# Nanobody substitutions against a Rothia NIPSNAP domain-containing protein

The target is a NIPSNAP domain-containing protein from Rothia, possibly a single domain of it.

Target sequence: MQVELTRFRVRKGQEERAVEWMHFLRQNMDAVEQTLAPEKMYVETIFSEVRDGHMYLYWYSVQEQGAQPVEESEYRVDKEHLRFWREVIDPTFPGEDLTMEVLMMLPDVRKVASG

Starting nanobody, numbered sequentially along the chain: QVQLVESGGGLVQAGGSLRLSCAVSGRIFSSRAMGWFRQAPGKEREFVATIGWRGFFPLYADSVKGRFTISRDTAKNMVFLQMNSLKIEDTALYYCAVGKNAVADDYDDPDDYEYWGQGTQVTVSS

Predicted starting complex, target first:
Amino acid sequence: MQVELTRFRVRKGQEERAVEWMHFLRQNMDAVEQTLAPEKMYVETIFSEVRDGHMYLYWYSVQEQGAQPVEESEYRVDKEHLRFWREVIDPTFPGEDLTMEVLMMLPDVRKVASG
Amino acid sequence: QVQLVESGGGLVQAGGSLRLSCAVSGRIFSSRAMGWFRQAPGKEREFVATIGWRGFFPLYADSVKGRFTISRDTAKNMVFLQMNSLKIEDTALYYCAVGKNAVADDYDDPDDYEYWGQGTQVTVSS
């Protein structure tokens, strides 16, 4: 398993659009879940905060290790997800990876995620 | 120093397959998009495929959709291009590139990419 956390900055003036984006994802969860298997994404969680006058989105993920072939998605939810990304995420702030120090996980969860 | 090294090119018959690899050294780019471009003699460099951070938002040039598949191994700082059903017009020098951001805004524009490899030659014969 590969566990990652990355911070992105929301473009100034797009904070309301970012909230709409999160609402879109919550309203389309059944479709989102269909996209997780092709990505080998076991968990994807988005957190937000406002800090020093900027809105940030934190992307936490647990994904299968190794290179997986990825086809261009035909799912509408993925196309809208990418559209939101391009509108909301500040391209002058190129994502910051946070260091994963330790993963504590019950054996039963580990078996389900990867075996 | 950041260095991108492509490999896996060669001579192949039309209809065949190749897998290109790109190893990135000197820095880990887990939060950057990765891409493949190609350039045939006498032509401009053209977009082939891109993949966002963590494998998100893969995109392909129309000319390669359904035949080529991009993948990345973030832990190993590598990106790959599986090329199937190769055609003579796929003959080119193939470059890997590291994007300026997690998802390329102008994914088919070389200016959206910051670091480039030296390229690996793919030659498709009839």

All structures here are computed, and every statement about binding is a prediction drawn from a modeled interface rather than a measurement.

## CDR2 and the loops beside it

The mutant F56R + P58T + V103I is expected to be a weaker binder than its parent, the starting design. In the parent, binder Phe56 lies against target Glu39, Met41 and Glu44, Pro58 against target Val70 and Glu71, and Val103 against target Trp85. The mutant cannot be placed reliably, so whether arginine reaches the nearby glutamates is unknown.

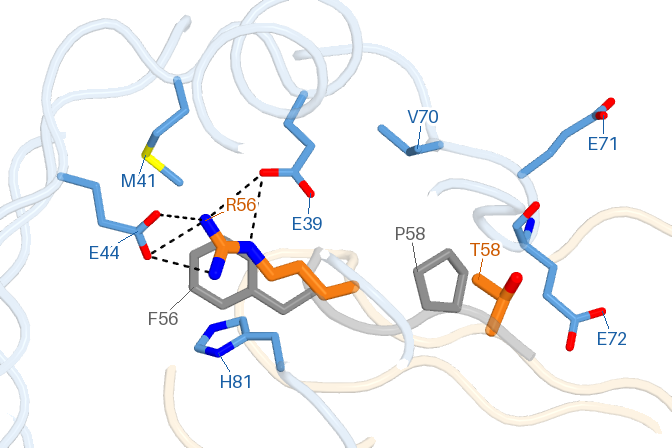
F56R and P58T near target Glu39, Met41, Glu44, Val70 and Glu71, with old side chains gray, new ones orange and target residues blue. Each close-up shows one of several predicted models, with close polar atoms joined by dashes; only those that persist from model to model count as bonds in the text.

With S31T + R32L + F57Y, predicted affinity falls sharply. The parent's Ser31 and Arg32 only graze the target, whereas its Phe57 rests on target His81, Leu82 and Trp85. An added hydroxyl may be hard to accommodate on that helix face, but the mutant's placement is too uncertain to tell.

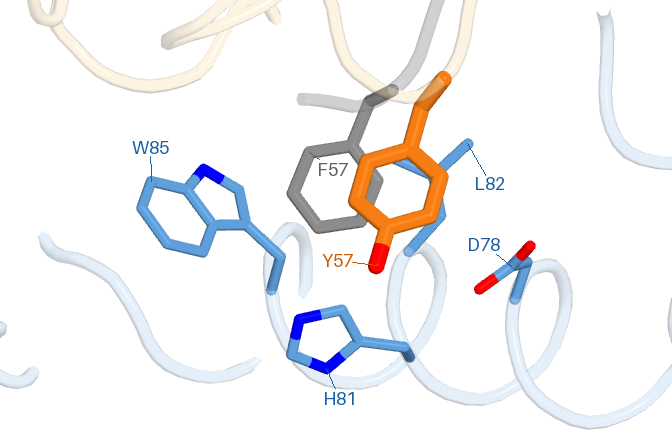
F57Y beside target Asp78, His81, Leu82 and Trp85.

S31T + I51V + F56Y + A104P is predicted to be beneficial and becomes the parent. Binder Tyr56 keeps a ring against target Met41 and adds a hydrogen bond to Glu44, plausibly suiting a patch that is both greasy and acidic. Binder Thr31 settles against target Gly95, suggesting that S31T alone did not cause the previous drop. Binder Pro104 retains the backbone hydrogen bond to target Arg86, while the shorter Val51 loosens its contact with target Val70. No single substitution can take the credit.

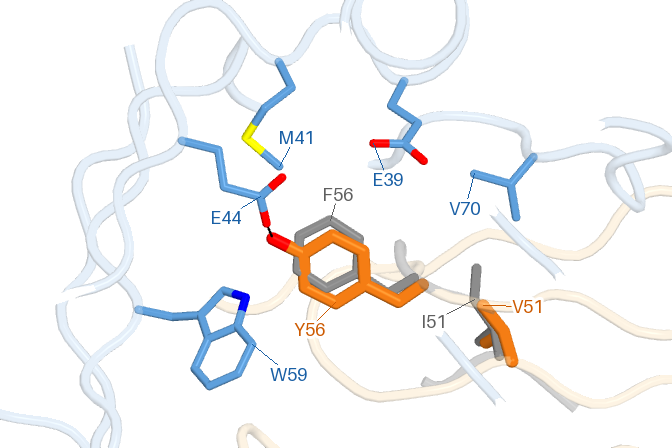
F56Y and I51V with target Glu39, Met41, Glu44, Trp59 and Val70.

Predicted affinity rises with R32Y + N101T + Y107P, and all three are carried forward. Binder Tyr32 meets target Pro94, where arginine made no lasting contact, and Thr101 sits more snugly against target Pro91 than asparagine did. A ring and a methyl group are reasonable partners for these nonpolar prolines. Binder Pro107 only brushes target Arg86. CDR2 also adjusts, with Arg54 forming a salt bridge to target Glu44 and Tyr56 a hydrogen bond to target Trp59.

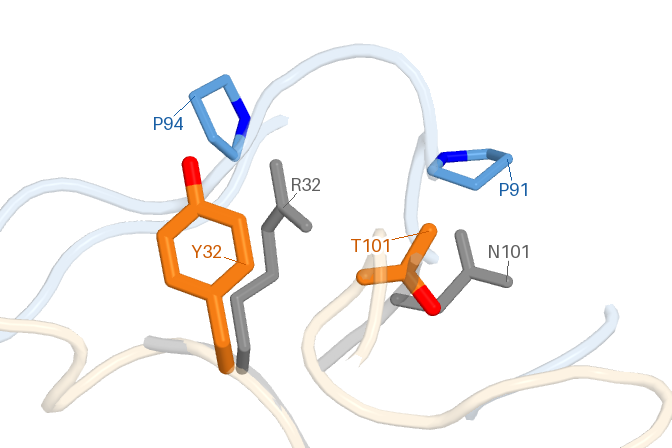
N101T and R32Y beside target Pro91 and Pro94.

## Across the target's sheet and helix

Y56A + T101K + V103I + D105G is expected to be a much weaker binder and is set aside. Alanine at binder position 56 gives up tyrosine's hydrogen bonds to target Glu44 and Trp59 and its contact with Trp85. Binder Lys101 hardly reaches target Pro91, and Gly105 loses a faint contact with target Arg86. Although binder Ile103 touches both Trp85 and Arg86 of the target, neighboring Pro104 loses its hydrogen bond. These losses probably outweigh the added contact.

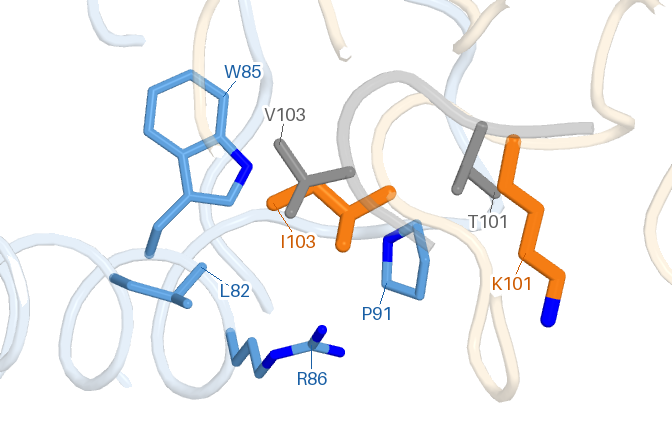
V103I and T101K with target Leu82, Trp85, Arg86 and Pro91.

S30D + W53R + F57Y is predicted to be strongly deleterious, and no dependable binding arrangement emerges. The parent's Trp53 covers target Thr6, Phe8, Trp59 and Trp85, a largely aromatic surface likely to suit an indole better than a charged arginine. Aspartate at binder position 30 could also repel target Asp97, serine's hydrogen-bond partner, and the helix-facing Phe57 is altered again.

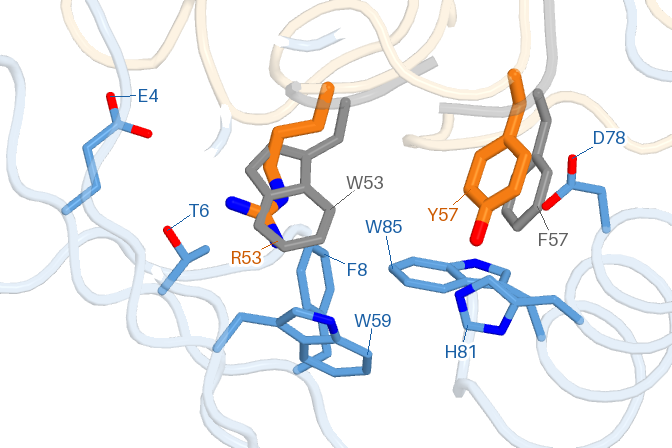
W53R and F57Y, laid onto the parent's pose, near target Thr6, Phe8, Trp59, His81 and Trp85.

Predicted affinity holds about level with S30A + Y32F + L59K, so the parent stays. Binder Phe32 contacts target Pro94 as tyrosine did, suggesting that the ring matters more than the hydroxyl. Binder Ala30 gives up the hydrogen bond to target Asp97 at no evident net cost. Despite its complementary charge, binder Lys59 only skims target Glu72, as leucine did.

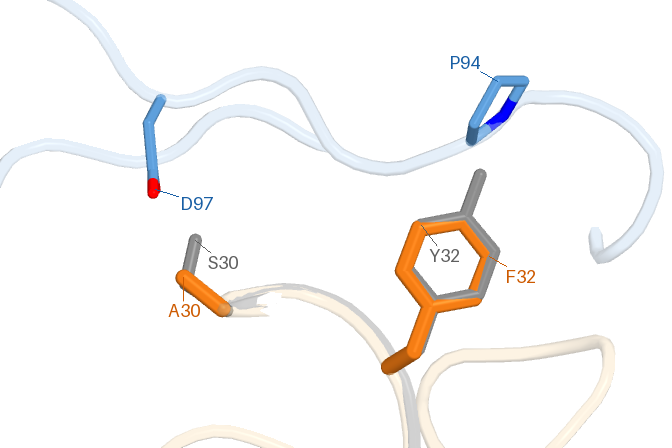
Y32F and S30A beside target Pro94 and Asp97.

A steep fall in predicted affinity follows S30Q + R54K + F57L + D105G, whose position on the target is unresolved. The parent's Arg54 lies along target Met41, Trp59 and Ser61, with a salt bridge to Glu44 and a hydrogen bond to Ser61. Lysine keeps the charge but lacks the flat guanidinium group that can engage several partners. Leucine also removes the ring at binder position 57, so the cause remains ambiguous.

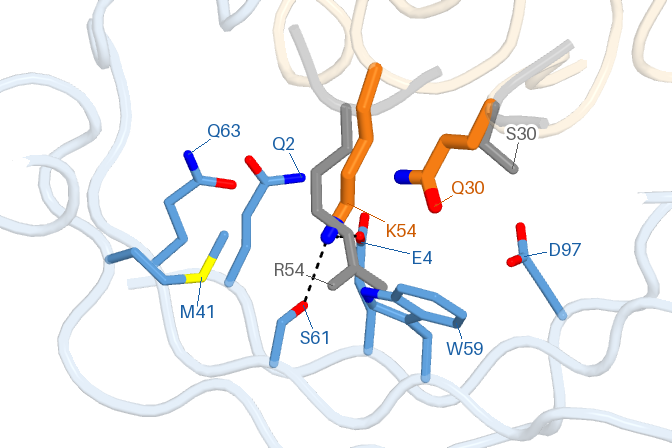
R54K and S30Q with target Glu4, Met41, Trp59, Ser61 and Asp97.

T31S + T101G + V103L + P107Y is expected to bind far more weakly than the parent. The nanobody shifts, with its Ser31 hydrogen bonding to the backbone of target Gly95 and its Phe29 meeting target Gly95 through Asp97. However, binder Gly101 no longer covers target Pro91, Leu103 trades contact with target Trp85 for a backbone hydrogen bond to Arg86, and Tyr56 loses its bond to target Glu44. The new CDR1 contacts apparently cannot compensate.

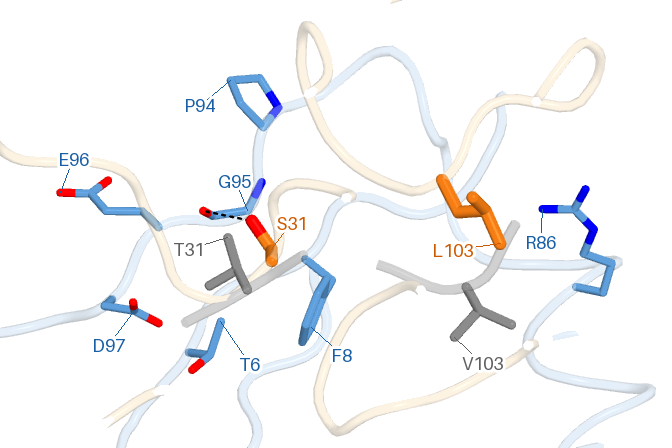
T31S and V103L with target Phe8, Arg86, Gly95, Glu96 and Asp97.

Y32L + R54P + D105T is also predicted to be highly deleterious, leaving the parent in place. Proline at binder position 54 can supply neither arginine's salt bridge nor its side-chain hydrogen bonds, and it may distort CDR2. Leucine removes the binder ring that meets target Pro94. Without a trustworthy model of this complex, both explanations remain inferences.

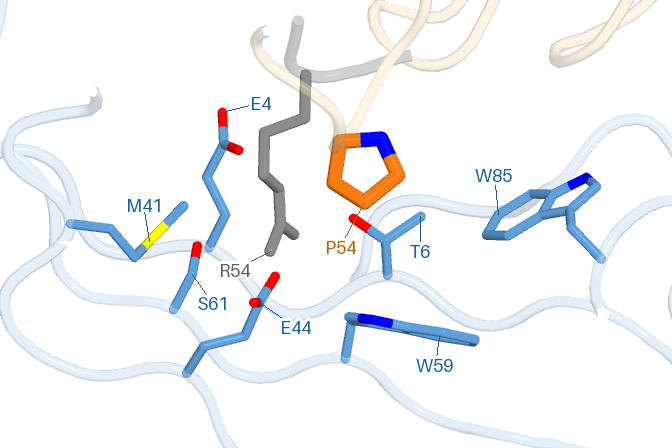
R54P, laid onto the parent's pose, near target Glu4, Thr6, Met41, Glu44, Trp59 and Ser61.

## The target's Val70 loop and the interface margins

For Y32K + V51I + P58L, predicted affinity falls. Binder Lys32 loses target Pro94 and Ile51 loses target Val70. Binder Leu58 leaves proline's seat on target Val70 and Glu71 for a backbone hydrogen bond with Glu74. As the nanobody moves, its Tyr56 abandons target Glu44 and its Phe57 leaves target His81 and Leu82. Isoleucine did contact target Val70 in the starting design, so its size alone is an unlikely cause.

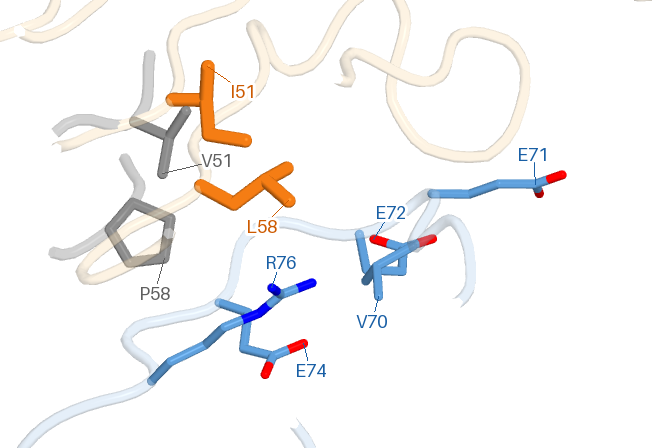
P58L and V51I with target Val70, Glu71, Glu72, Glu74 and Arg76.

I28T + D108R is expected to be a stronger binder and becomes the parent. Neither position makes sustained contact with the target, before or after. Binder Tyr56 regains target Met41 while losing Trp59 and Trp85, and binder Arg54 loses its salt bridge to target Glu44. The same changes accompanied the neutral S30A + Y32F + L59K, so the contacts do not explain this gain.

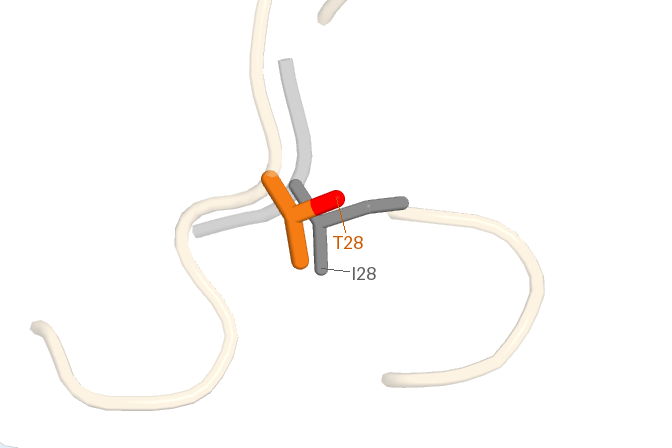
I28T, with no target residue close enough to be drawn.

Predicted affinity drops heavily with S30H + P58G + L59A, which is not kept. Binder His30 preserves the hydrogen bond to target Asp97, and Ala59 remains marginal to target Glu72. Binder Gly58 retains only slight contact with the Val70 loop, and the nanobody shifts. Its Arg54 recovers target Glu44 but loses the hydrogen bond to Thr6. Proline's shape and rigidity may help hold CDR2 in register.

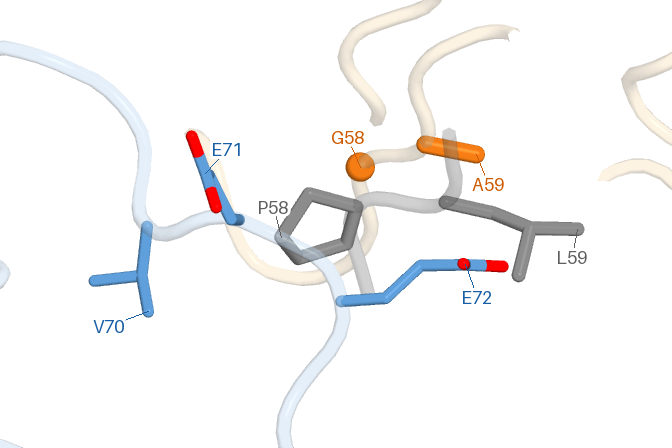
P58G and L59A beside target Val70, Glu71 and Glu72.

Y56F + L59F + P107Y is predicted to be deleterious. Binder Phe56 still lies against target Met41 and picks up Glu39, but it cannot hydrogen bond to Glu44. Binder Phe59 gains contact with target Glu72 and Leu82, while Val51 loses target Val70 and Tyr107 stays peripheral. The result fits a useful role for the Tyr56 hydroxyl without isolating it.

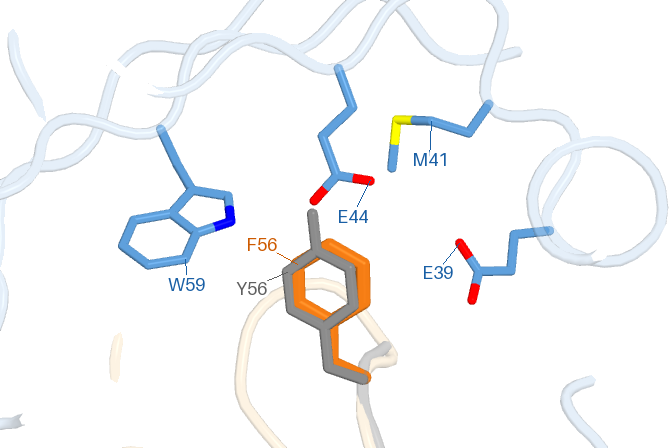
Y56F with target Glu39, Met41, Glu44 and Trp59.

Y56V + F57P + P58V + D105V is expected to be a far weaker binder, with no credible placement on the target. It replaces consecutive CDR2 residues that contact target Glu44, the Trp85 helix and the Val70 loop. Removing both aromatic rings and moving the proline probably changes the loop's shape as well as its surface.

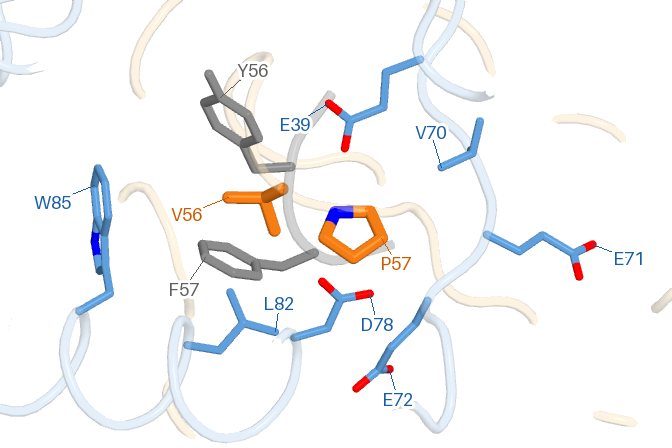
F57P and Y56V near target Glu39, Val70, Asp78, Leu82 and Trp85.

## What the target asks of a binder

The best design carries I28T + S31T + R32Y + I51V + F56Y + N101T + A104P + Y107P + D108R. It is expected to be a much stronger binder than the starting design, with moderate confidence in its modeled interface.

Final sequence: QVQLVESGGGLVQAGGSLRLSCAVSGRTFSTYAMGWFRQAPGKEREFVATVGWRGYFPLYADSVKGRFTISRDTAKNMVFLQMNSLKIEDTALYYCAVGKTAVPDDPRDPDDYEYWGQGTQVTVSS

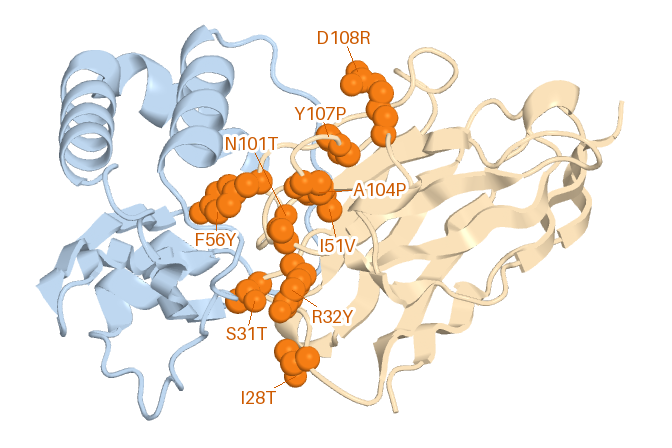
The final complex, with the target pale blue, the binder pale orange and side chains that differ from the start as orange spheres.

The predictions favor a conserved CDR2 core: Trp53 over target Phe8, Trp59 and Trp85, Arg54 bonding to target Glu4, Thr6 and Ser61, and Phe57 against the target helix. Every mutant altering one of these lacks a reliable pose, though each carries other substitutions too. Alongside them, binder position 56 appears to want a ring with a hydrogen-bond donor for target Glu44, and position 58 a proline against target Val70.

Around that core, the models favor an aromatic at binder position 32 for target Pro94, threonines at 31 and 101 for target Gly95 and Pro91, and a compact valine at 103 for target Trp85. Binder Pro104 is compatible with the backbone bond to target Arg86. The framework also contributes, although it is never varied here: binder Tyr60 and Ile70 hydrogen bond to the backbone of target Val70, and binder Lys65 pairs with target Glu72.

The predictions argue against stripping rings from CDR2, placing glycine or lysine at binder position 101, or accepting new peripheral contacts that displace the core. Binder positions 30 and 59 look more tolerant, at least of alanine and lysine respectively.